# Mutating a minibinder against a JAB domain protein

The target is a JAB domain-containing protein from Cellvibrionaceae.

Target sequence: MLEVIAKLPTEGILLIEEQAISIIESFKQDTPSATESAGVLIGEYRESQHIRIVDATKPCKYDRSTRFSFDRRSPQHQKSVLSAWRSSGNTQTWIGEWHTHPEDHPTPSSKDIYEWKKALPNRPMIMLIQGRKTRWIGISLKPEIICITDYLN

Starting binder: MSTEEKLIEALRDEDTDDDEIERLARELSKEDVSRIVREVGDEMEYPLPGGLKGWAELYREYADDLEELAQ

Predicted starting complex, target first:
């Protein structure tokens, strides 16, 4: 697995570290029976314009999921964010979300867009959709959701 | 430490996973599990930056799932 490095619309750099990518890729919907997986992204804002994602939470047994939806009911996601916040000296926080799509080359659905606008806070947040072959990455800069296209690696 | 006290501690502990919480819940009545989980959720302080679901709302949903395991 390889980290992701891209330019943000804010002119900063997005870094998604390989351990986060590795977790997300391990939940690809690779079989016909695979259900949607989801979690949160943990990371930090650096030097006012950069975003560094260091970790991704895993789906938990009390989360509800189907092939095409996911419901994060387990407190483990929120406990993981709290742990990172405390252990990093209050620099690492909830910085995005990820989920899987069953198609090879995902794009956000209207449901994805609706849920993001409803649930994400009014600060820069990263969204990652893992397909079977590629991933879609975007940034929420409310009220806008912007696809990340300027990959540097 | 009683099973109830262990469950309270586990629910508050950021490192205790669902498997341990489930094991403890199985030893208690549905009424006790429901009460304990909801009370812990209501008492948790929230130092994180905003945007996450509140602990009380989250633990009310969790209580519904866990009490199904209880006696």
């Amino acid at each position: 697995m390889l980290e992701v490095i891209a330019k943000l619309p804010t002119e900063g750099i997005l870094l998604i570290e390989e351990q986060a990518i590795s977790i997300i890729e391990s939940f690809k919907q690779d079989t016909p029976s695979a259900t949607e997986s989801a979690g949160v992204l943990i990371g930090e804002y650096r030097e006012s314009q950069h975003i560094r994602i260091v970790d991704a939470t895993k789906p938990c047994k009390y989360d509800r999921s189907t092939r095409f939806s996911f419901d994060r009911r387990s407190p483990q996601h929120q406990k993981s964010v709290l742990s990172a916040w405390r252990s990093s000296g209050n620099t690492q926080t909830w910085i995005g979300e990820w989920h899987t799509h069953p198609e090879d080359h995902p794009t956000p659905s209207s449901k994805d867009i609706y849920e993001w606008k409803k649930a994400l806070p009014n600060r820069p947040m990263i969204m990652l959709i893992q397909g079977r072959k590629t991933r879609w990455i975007g940034i929420s800069l409310k009220p806008e959701i912007i696809c990340i296209t300027d990959y540097l690696n | 430490m009683s099973t109830e006290e262990k469950l309270i501690e586990a629910l508050r502990d950021e490192d205790t996973d669902d498997d341990e919480i489930e094991r403890l819940a199985r030893e208690l009545s549905k009424e006790d599990v429901s009460r304990i989980v909801r009370e812990v959720g209501d008492e948790m302080e929230y130092p994180l930056p905003g945007g996450l679901k509140g602990w009380a709302e989250l633990y009310r949903e969790y209580a519904d799932d866990l009490e199904e395991l209880a006696q």

Every structure here, and every verdict on whether binding rises, falls or holds steady, is computed rather than measured.

Mutant 1. Changing the binder's E to M at position 22 and W to L at position 55 greatly reduces predicted binding. In the starting design, our first reference, E22 on helix 2 forms a salt bridge with target K61, and W55 on helix 4 rests against target Q78 and K79. Methionine has no charge and leucine covers less surface than tryptophan, so either loss could matter. The mutant cannot be placed reliably on the target.

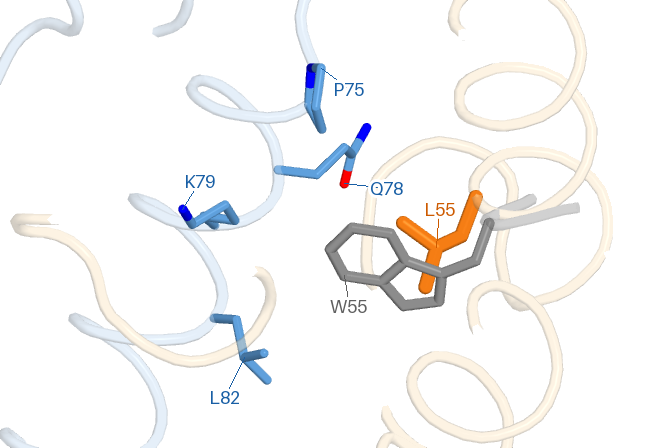
W to L at position 55 near target P75, Q78, K79 and L82, with the old side chain gray, the new one orange and target residues blue. These views use one predicted model apiece and draw its polar contacts as dashes; a bond that most other predictions lack is treated as absent in the text.

Mutant 2. With L to F at position 11, the binder is predicted to bind more weakly. L11, in helix 1, hydrogen bonds to target K79 through its backbone. Phenylalanine has the same backbone atoms, so perhaps its larger ring shifts the helix, but the modelled complex is too uncertain to tell.

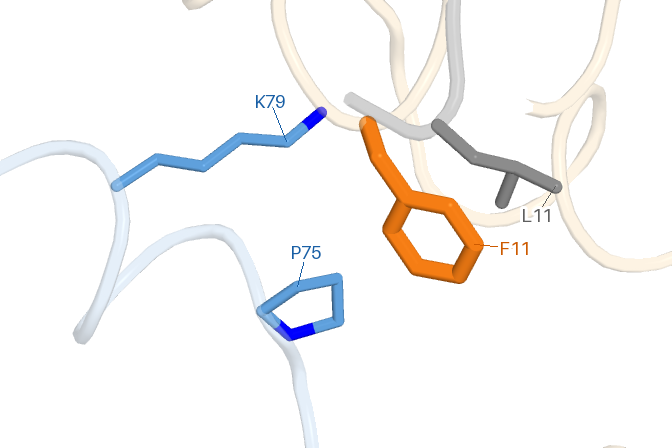
L to F at position 11, with target P75 and K79.

Mutant 3. Predicted binding is reduced by D to L at position 17. D17 lies in the loop before binder helix 2 and only grazes target Q76, which does little to explain the result, and the mutant has no dependable placement. Aspartate often stabilizes the start of a helix, a job leucine would do poorly.

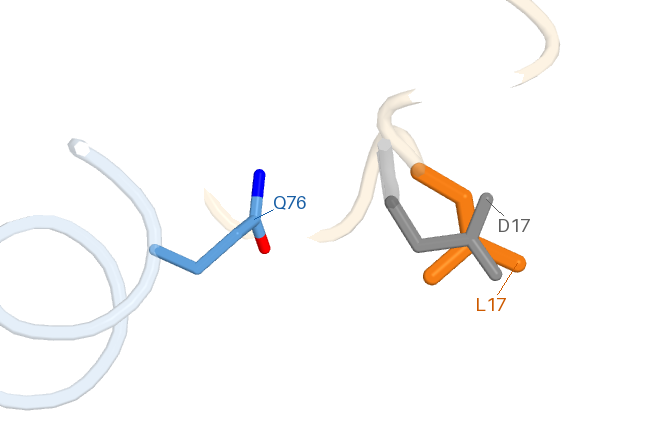
D to L at position 17, beside target Q76.

Mutant 4. E to D at position 14, together with E to M at position 22, sharply reduces predicted binding. From the binder's first loop, E14 touches target S83 and pairs with R86. Aspartate keeps the charge with less reach, while methionine again removes the partner for target K61. With no credible complex to inspect, the two effects cannot be separated.

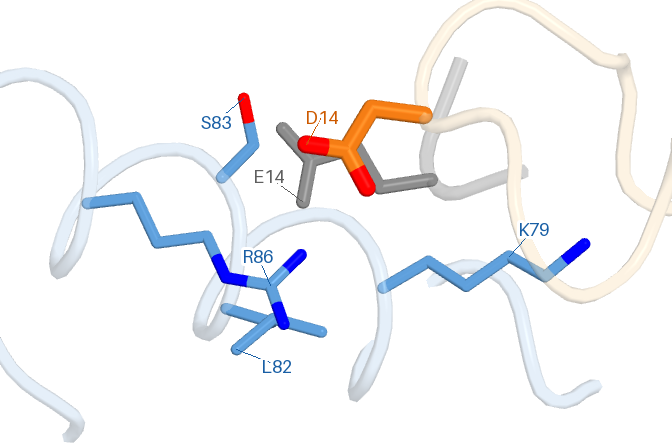
E to D at position 14, laid onto the reference pose near target K79, L82, S83 and R86.

Mutant 5. A binder with E to Q at position 27 and G to H at position 51 is predicted to bind more tightly, and it becomes the reference. Position 27, on helix 2, has no lasting target contact either way. Position 51, in the loop before helix 4, just brushes target W94 as glycine or histidine. These contacts do not explain the gain.

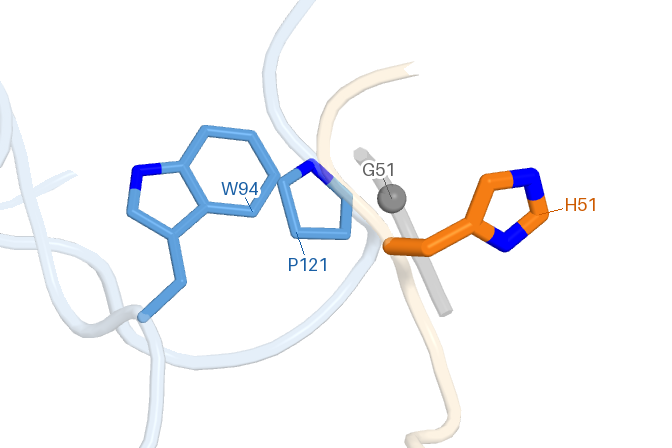
G to H at position 51, with target W94 and P121.

Mutant 6. Next come E to A at position 14 and D to P at position 19, and predicted binding is much reduced. Alanine gives up most of the side chain that meets target K79, S83 and R86. Proline removes the salt bridge from binder D19 to target K61 and constrains the backbone early in helix 2. Either could be responsible, and no trustworthy pose emerges.

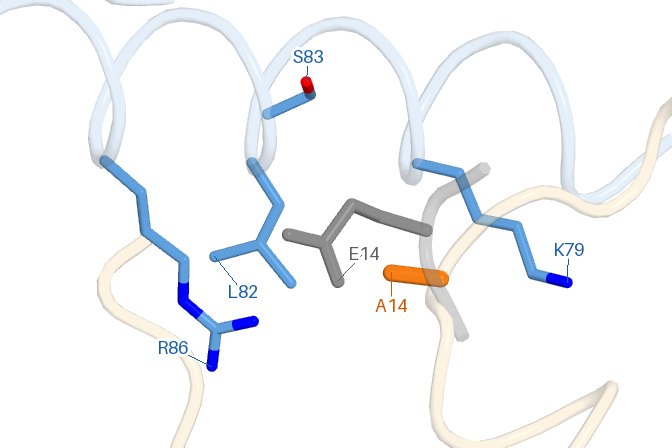
E to A at position 14, overlaid on the reference pose with target K79, L82, S83 and R86.

Mutant 7. The pairing of D to Q at position 17 and I to W at position 21 is predicted to bind far more weakly. Both original residues are marginal at the interface, D17 near target Q76 and I21, on helix 2, near target K79. Tryptophan may crowd its neighbors, or the loop may miss its aspartate, but the mutant's placement is too doubtful to check.

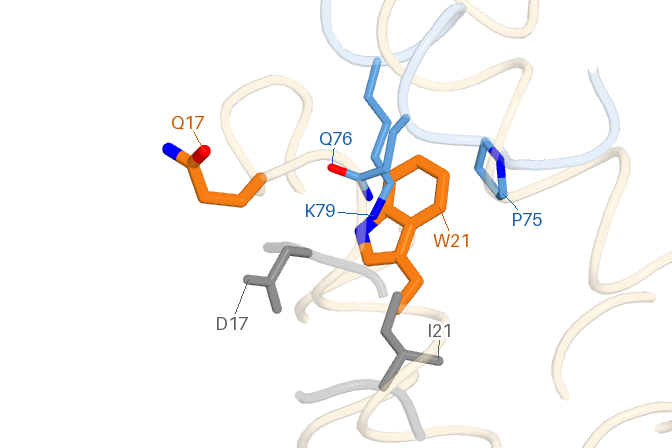
D to Q at position 17 and I to W at position 21, set on the reference pose near target P75, Q76 and K79.

Mutant 8. L to G at position 52 plus L to E at position 58 brings a large reduction in predicted binding. Binder L52 reaches from its loop to target V40, Q78 and W94, while L58 on helix 4 lies against target R73, P75 and Q78. Deleting one greasy side chain and charging the other plausibly undoes this packing, though no reliable complex shows it.

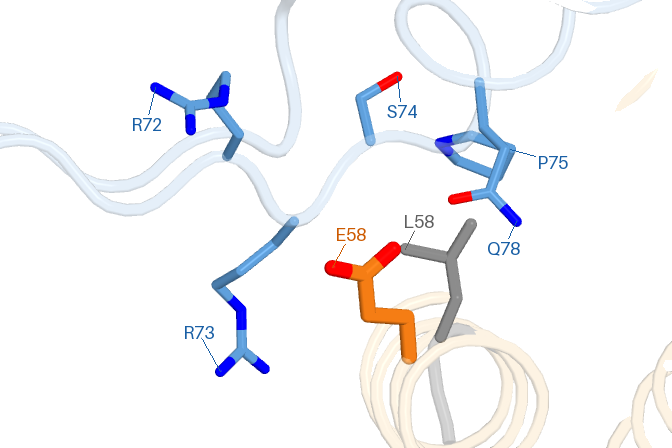
L to E at position 58, laid onto the reference pose with target R72, R73, S74, P75 and Q78.

Mutant 9. The lone mutation K to R at position 53 leaves the binder predicted to bind much more weakly, with no settled pose. This loop residue hydrogen bonds to target Q78 through its backbone. Arginine preserves both the backbone and the positive charge, so the known contact offers no explanation.

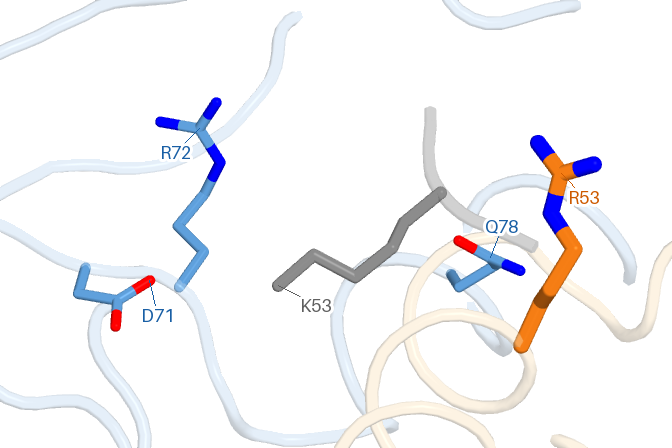
K to R at position 53, overlaid on the reference pose near target D71, R72 and Q78.

Mutant 10. With E to T at position 14 and L to V at position 69, predicted binding is improved, and both mutations join the reference. T14 nestles against target K79 and L82, giving up glutamate's contact with S83 and salt bridge to R86, so that bridge appears dispensable. Position 69, late in helix 4, skims target Y62 before and after, and binder Y46 loses contact with target Q78. Threonine's compact branch may suit the target helix, but neither mutation is tested alone.

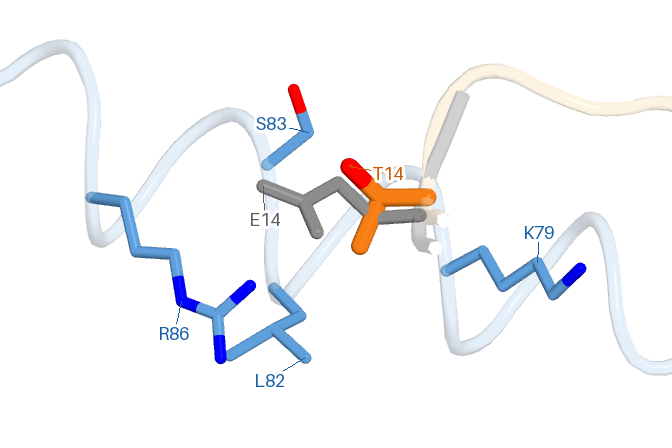
E to T at position 14, with target K79, L82, S83 and R86.

Mutant 11. Y to Q at position 59 and Y to H at position 62 together reduce predicted binding heavily. Both tyrosines, on binder helix 4, lie against target P75, and binder Y62 also meets the target's own Y62. Aromatic faces pair well with proline rings, and the smaller, more polar replacements probably do so less well. The mutant's position on the target is unresolved.

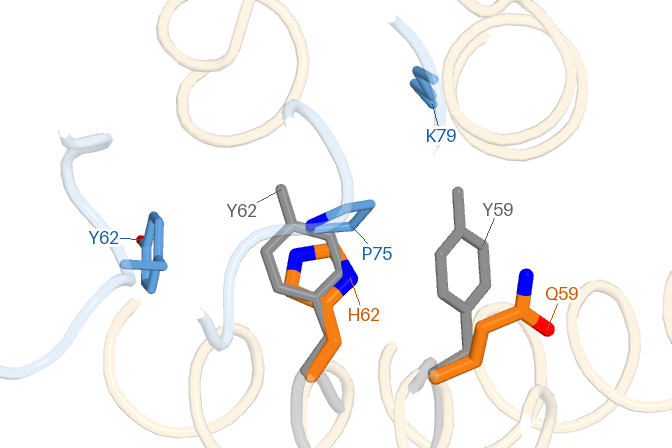
Y to H at position 62 and Y to Q at position 59, set on the reference pose with target Y62, P75 and K79.

Mutant 12. After L to I at position 52, the binder is predicted to bind more tightly, making this the new reference. Leucine here was touching target Q78 and W94. Isoleucine keeps those, adds V40 and H77, and makes a backbone hydrogen bond to Q78. The two side chains are the same size, so branching nearer the backbone seems to fit this largely nonpolar patch better.

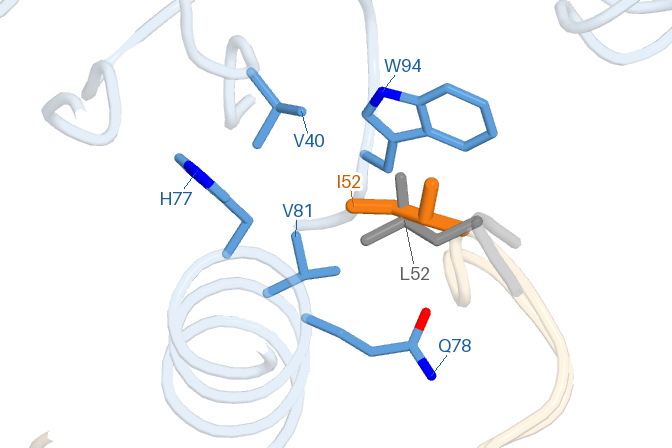
L to I at position 52, among target V40, H77, Q78, V81 and W94.

Mutant 13. Combining A to Y at position 10 with E to M at position 22 gives greatly reduced predicted binding. Binder Y10 retains the backbone hydrogen bond to target K79. M22 merely leans on target Y62, where glutamate hydrogen bonded to it and paired with K61. Binder D19 gains a hydrogen bond to target Y62, but binder T16, E61 and Y62 lose contacts. Every mutant carrying M22 so far has fared badly, which suggests the acid matters, although a second mutation is always present.

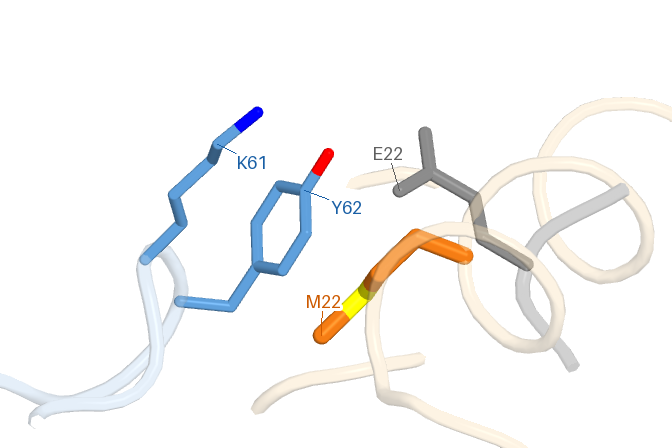
E to M at position 22, beside target K61 and Y62.

Mutant 14. For I to R at position 21 with L to M at position 58, predicted binding is again much reduced. Binder I21 hardly reaches target K79, but arginine could bring a like charge near it. Methionine is more flexible than the leucine seated against target P75 and Q78. Both ideas remain guesses without a believable pose.

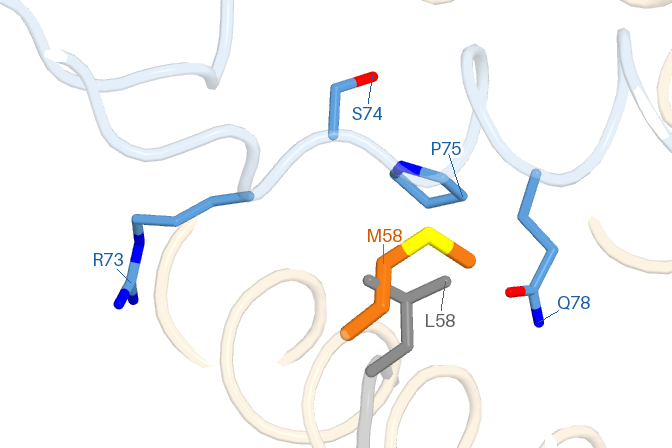
L to M at position 58, laid onto the reference pose near target R73, S74, P75 and Q78.

Mutant 15. A binder carrying D to N at position 18 and Y to L at position 59 is predicted to bind far more weakly. D18, at the start of helix 2, sits against target Y62 and Q76, with a hydrogen bond to S74 and a backbone one involving Q76. Asparagine keeps the shape but drops the charge, and leucine takes an aromatic ring away from target P75. The complex becomes uncertain, and either mutation could be the cause.

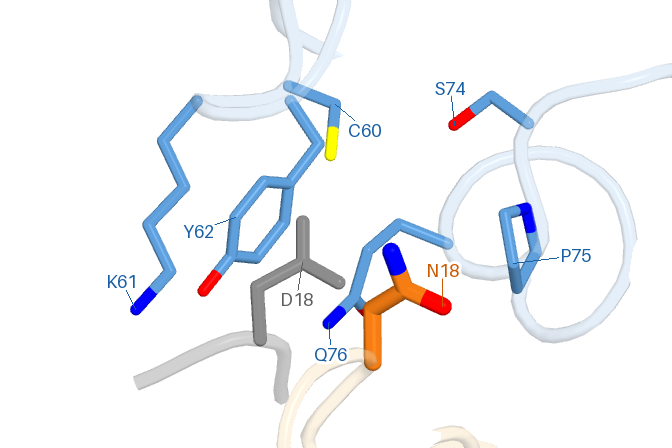
D to N at position 18, with target C60, K61, Y62, S74, P75 and Q76.

Mutant 16. P to E at position 47, joined by K to R at position 53, improves predicted binding, and the pair is carried forward. Proline, at the end of binder helix 3, touched target L82 and W85, whereas glutamate makes no persistent contact. R53 keeps the backbone bond to target Q78. Elsewhere, binder T14 gains contact with target S83 and T16 a backbone bond to Q76, while binder D18 and L66 lose contacts and R26 approaches the like-charged target K61. Since R53 alone did badly in an earlier reference, its effect seems to depend on context. Removing the proline may let the loop resettle.

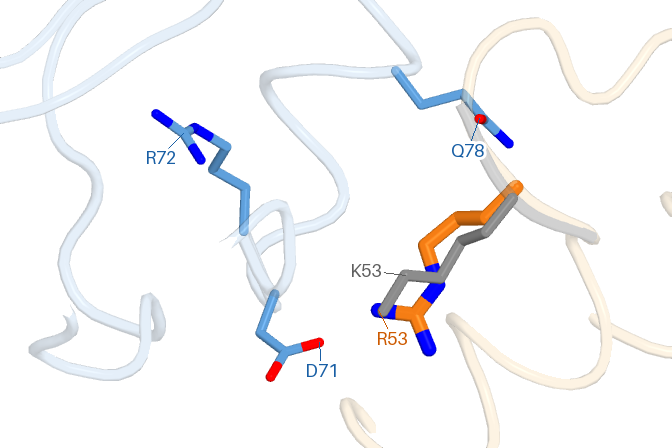
K to R at position 53, with target D71, R72 and Q78.

Mutant 17. Predicted binding is steeply reduced with L to Q at position 48 and L to Y at position 66. In the reference, the binder's loop residue L48 only brushes target L82 and R86, and L66 on helix 4 scarcely meets target Y62. Such light contacts do not account for the drop, and the mutant yields no convincing complex.

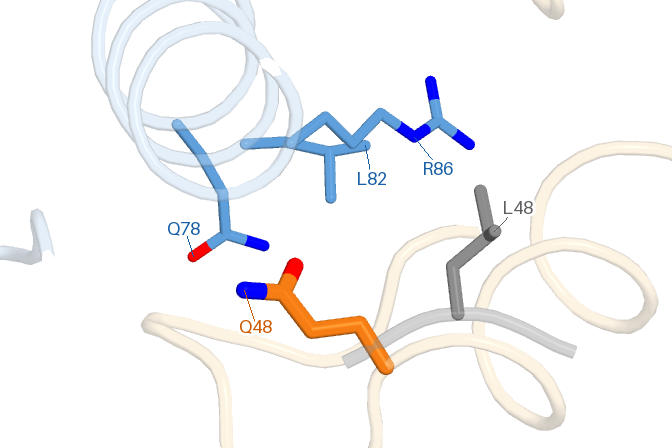
L to Q at position 48, overlaid on the reference pose near target Q78, L82 and R86.

Mutant 18. With T to S at position 16, L to Y at position 48 and R to S at position 60, the binder is predicted to bind more tightly and takes over as the reference. Y48 lies against target L82 and hydrogen bonds to R86, a good match for a ring tipped with a hydroxyl. S16, in the first loop, loses threonine's backbone bonds to target Q76 and K79, and position 60 on helix 4 has no stable contact either way. Binder D18 and L66 recover their lost contacts, R26 moves away from target K61, and P49 leaves target L82. Tyrosine is a plausible contributor, but the credit cannot be divided.

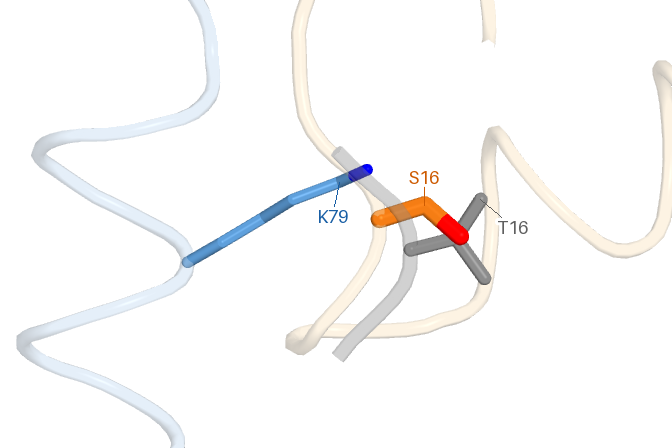
T to S at position 16, beside target K79.

Mutant 19. W to F at position 55 and E to Q at position 61 leave predicted binding greatly reduced. Phenylalanine still meets target Q78 and L82 but loses K79. Binder Q61, on helix 4, cannot make glutamate's salt bridge to target R73 and now hardly reaches it. Binder H51 slips off target V81 and L82 and D18 loses a backbone bond, although S16 and H51 gain bonds to target Q76 and R123. The smaller ring and the missing charge may both contribute.

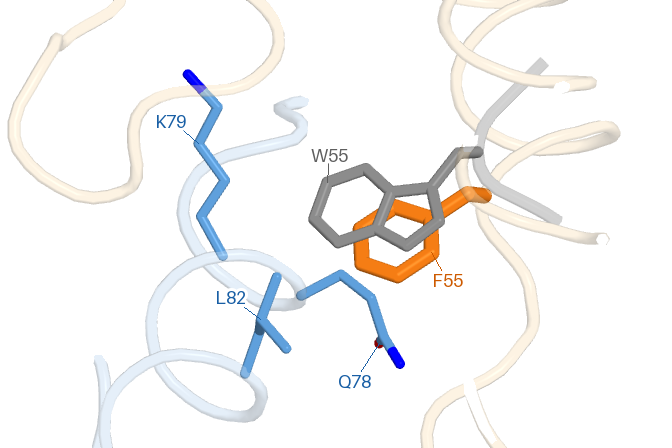
W to F at position 55, with target Q78, K79 and L82.

The best design is mutant 18, which accumulates the mutations of mutants 5, 10, 12, 16 and 18. It is predicted to bind far more tightly than the starting binder, and its interface is modelled with confidence.

Final binder: MSTEEKLIEALRDTDSDDDEIERLARQLSKEDVSRIVREVGDEMEYEYPGHIRGWAELYSEYADDLEEVAQ

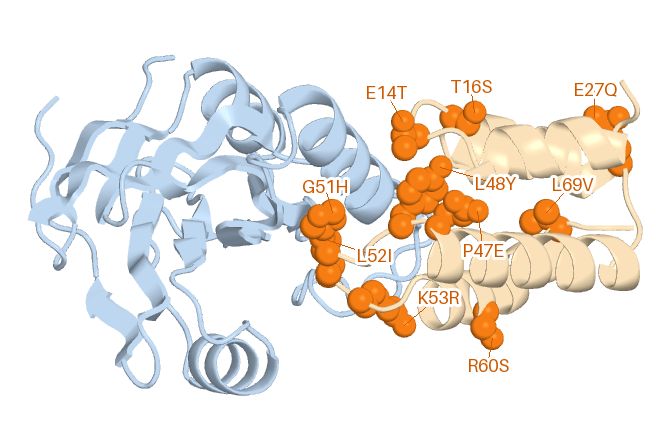
The final complex, with the target pale blue, the binder pale orange and side chains that differ from the start as orange spheres.

So what does this target want? The predictions favor a binder that covers the target helix from P75 to R86 with nonpolar and aromatic side chains. Binder W55 spans target Q78, K79 and L82, while L58, Y59 and Y62 gather around target P75. Isoleucine is preferred to leucine at binder position 52, against target V40 and W94, and is the only gain traced to a single mutation. Binder T14, Y48 and H51 also line the target helix, though each arrived with other changes. Backbone hydrogen bonds hold target K79 from binder positions 10, 11 and 13, and target Q78 from positions 52 and 53.

Along the neighboring target loop, the predictions favor acids. Binder D19 and E22 pair with target K61, E61 and D65 with R73, and D65 also with R64, while D18 hydrogen bonds to target S74.

They disfavor neutralizing the acids at binder positions 18, 19, 22 and 61, shrinking the aromatics at 55, 59 and 62, stripping the side chain from 52, or replacing L58 or I21, although all of that evidence comes from double mutants. Phenylalanine at position 11 and leucine at position 17 each reduce predicted binding alone, so even a residue with only a backbone or glancing contact may not be free to change.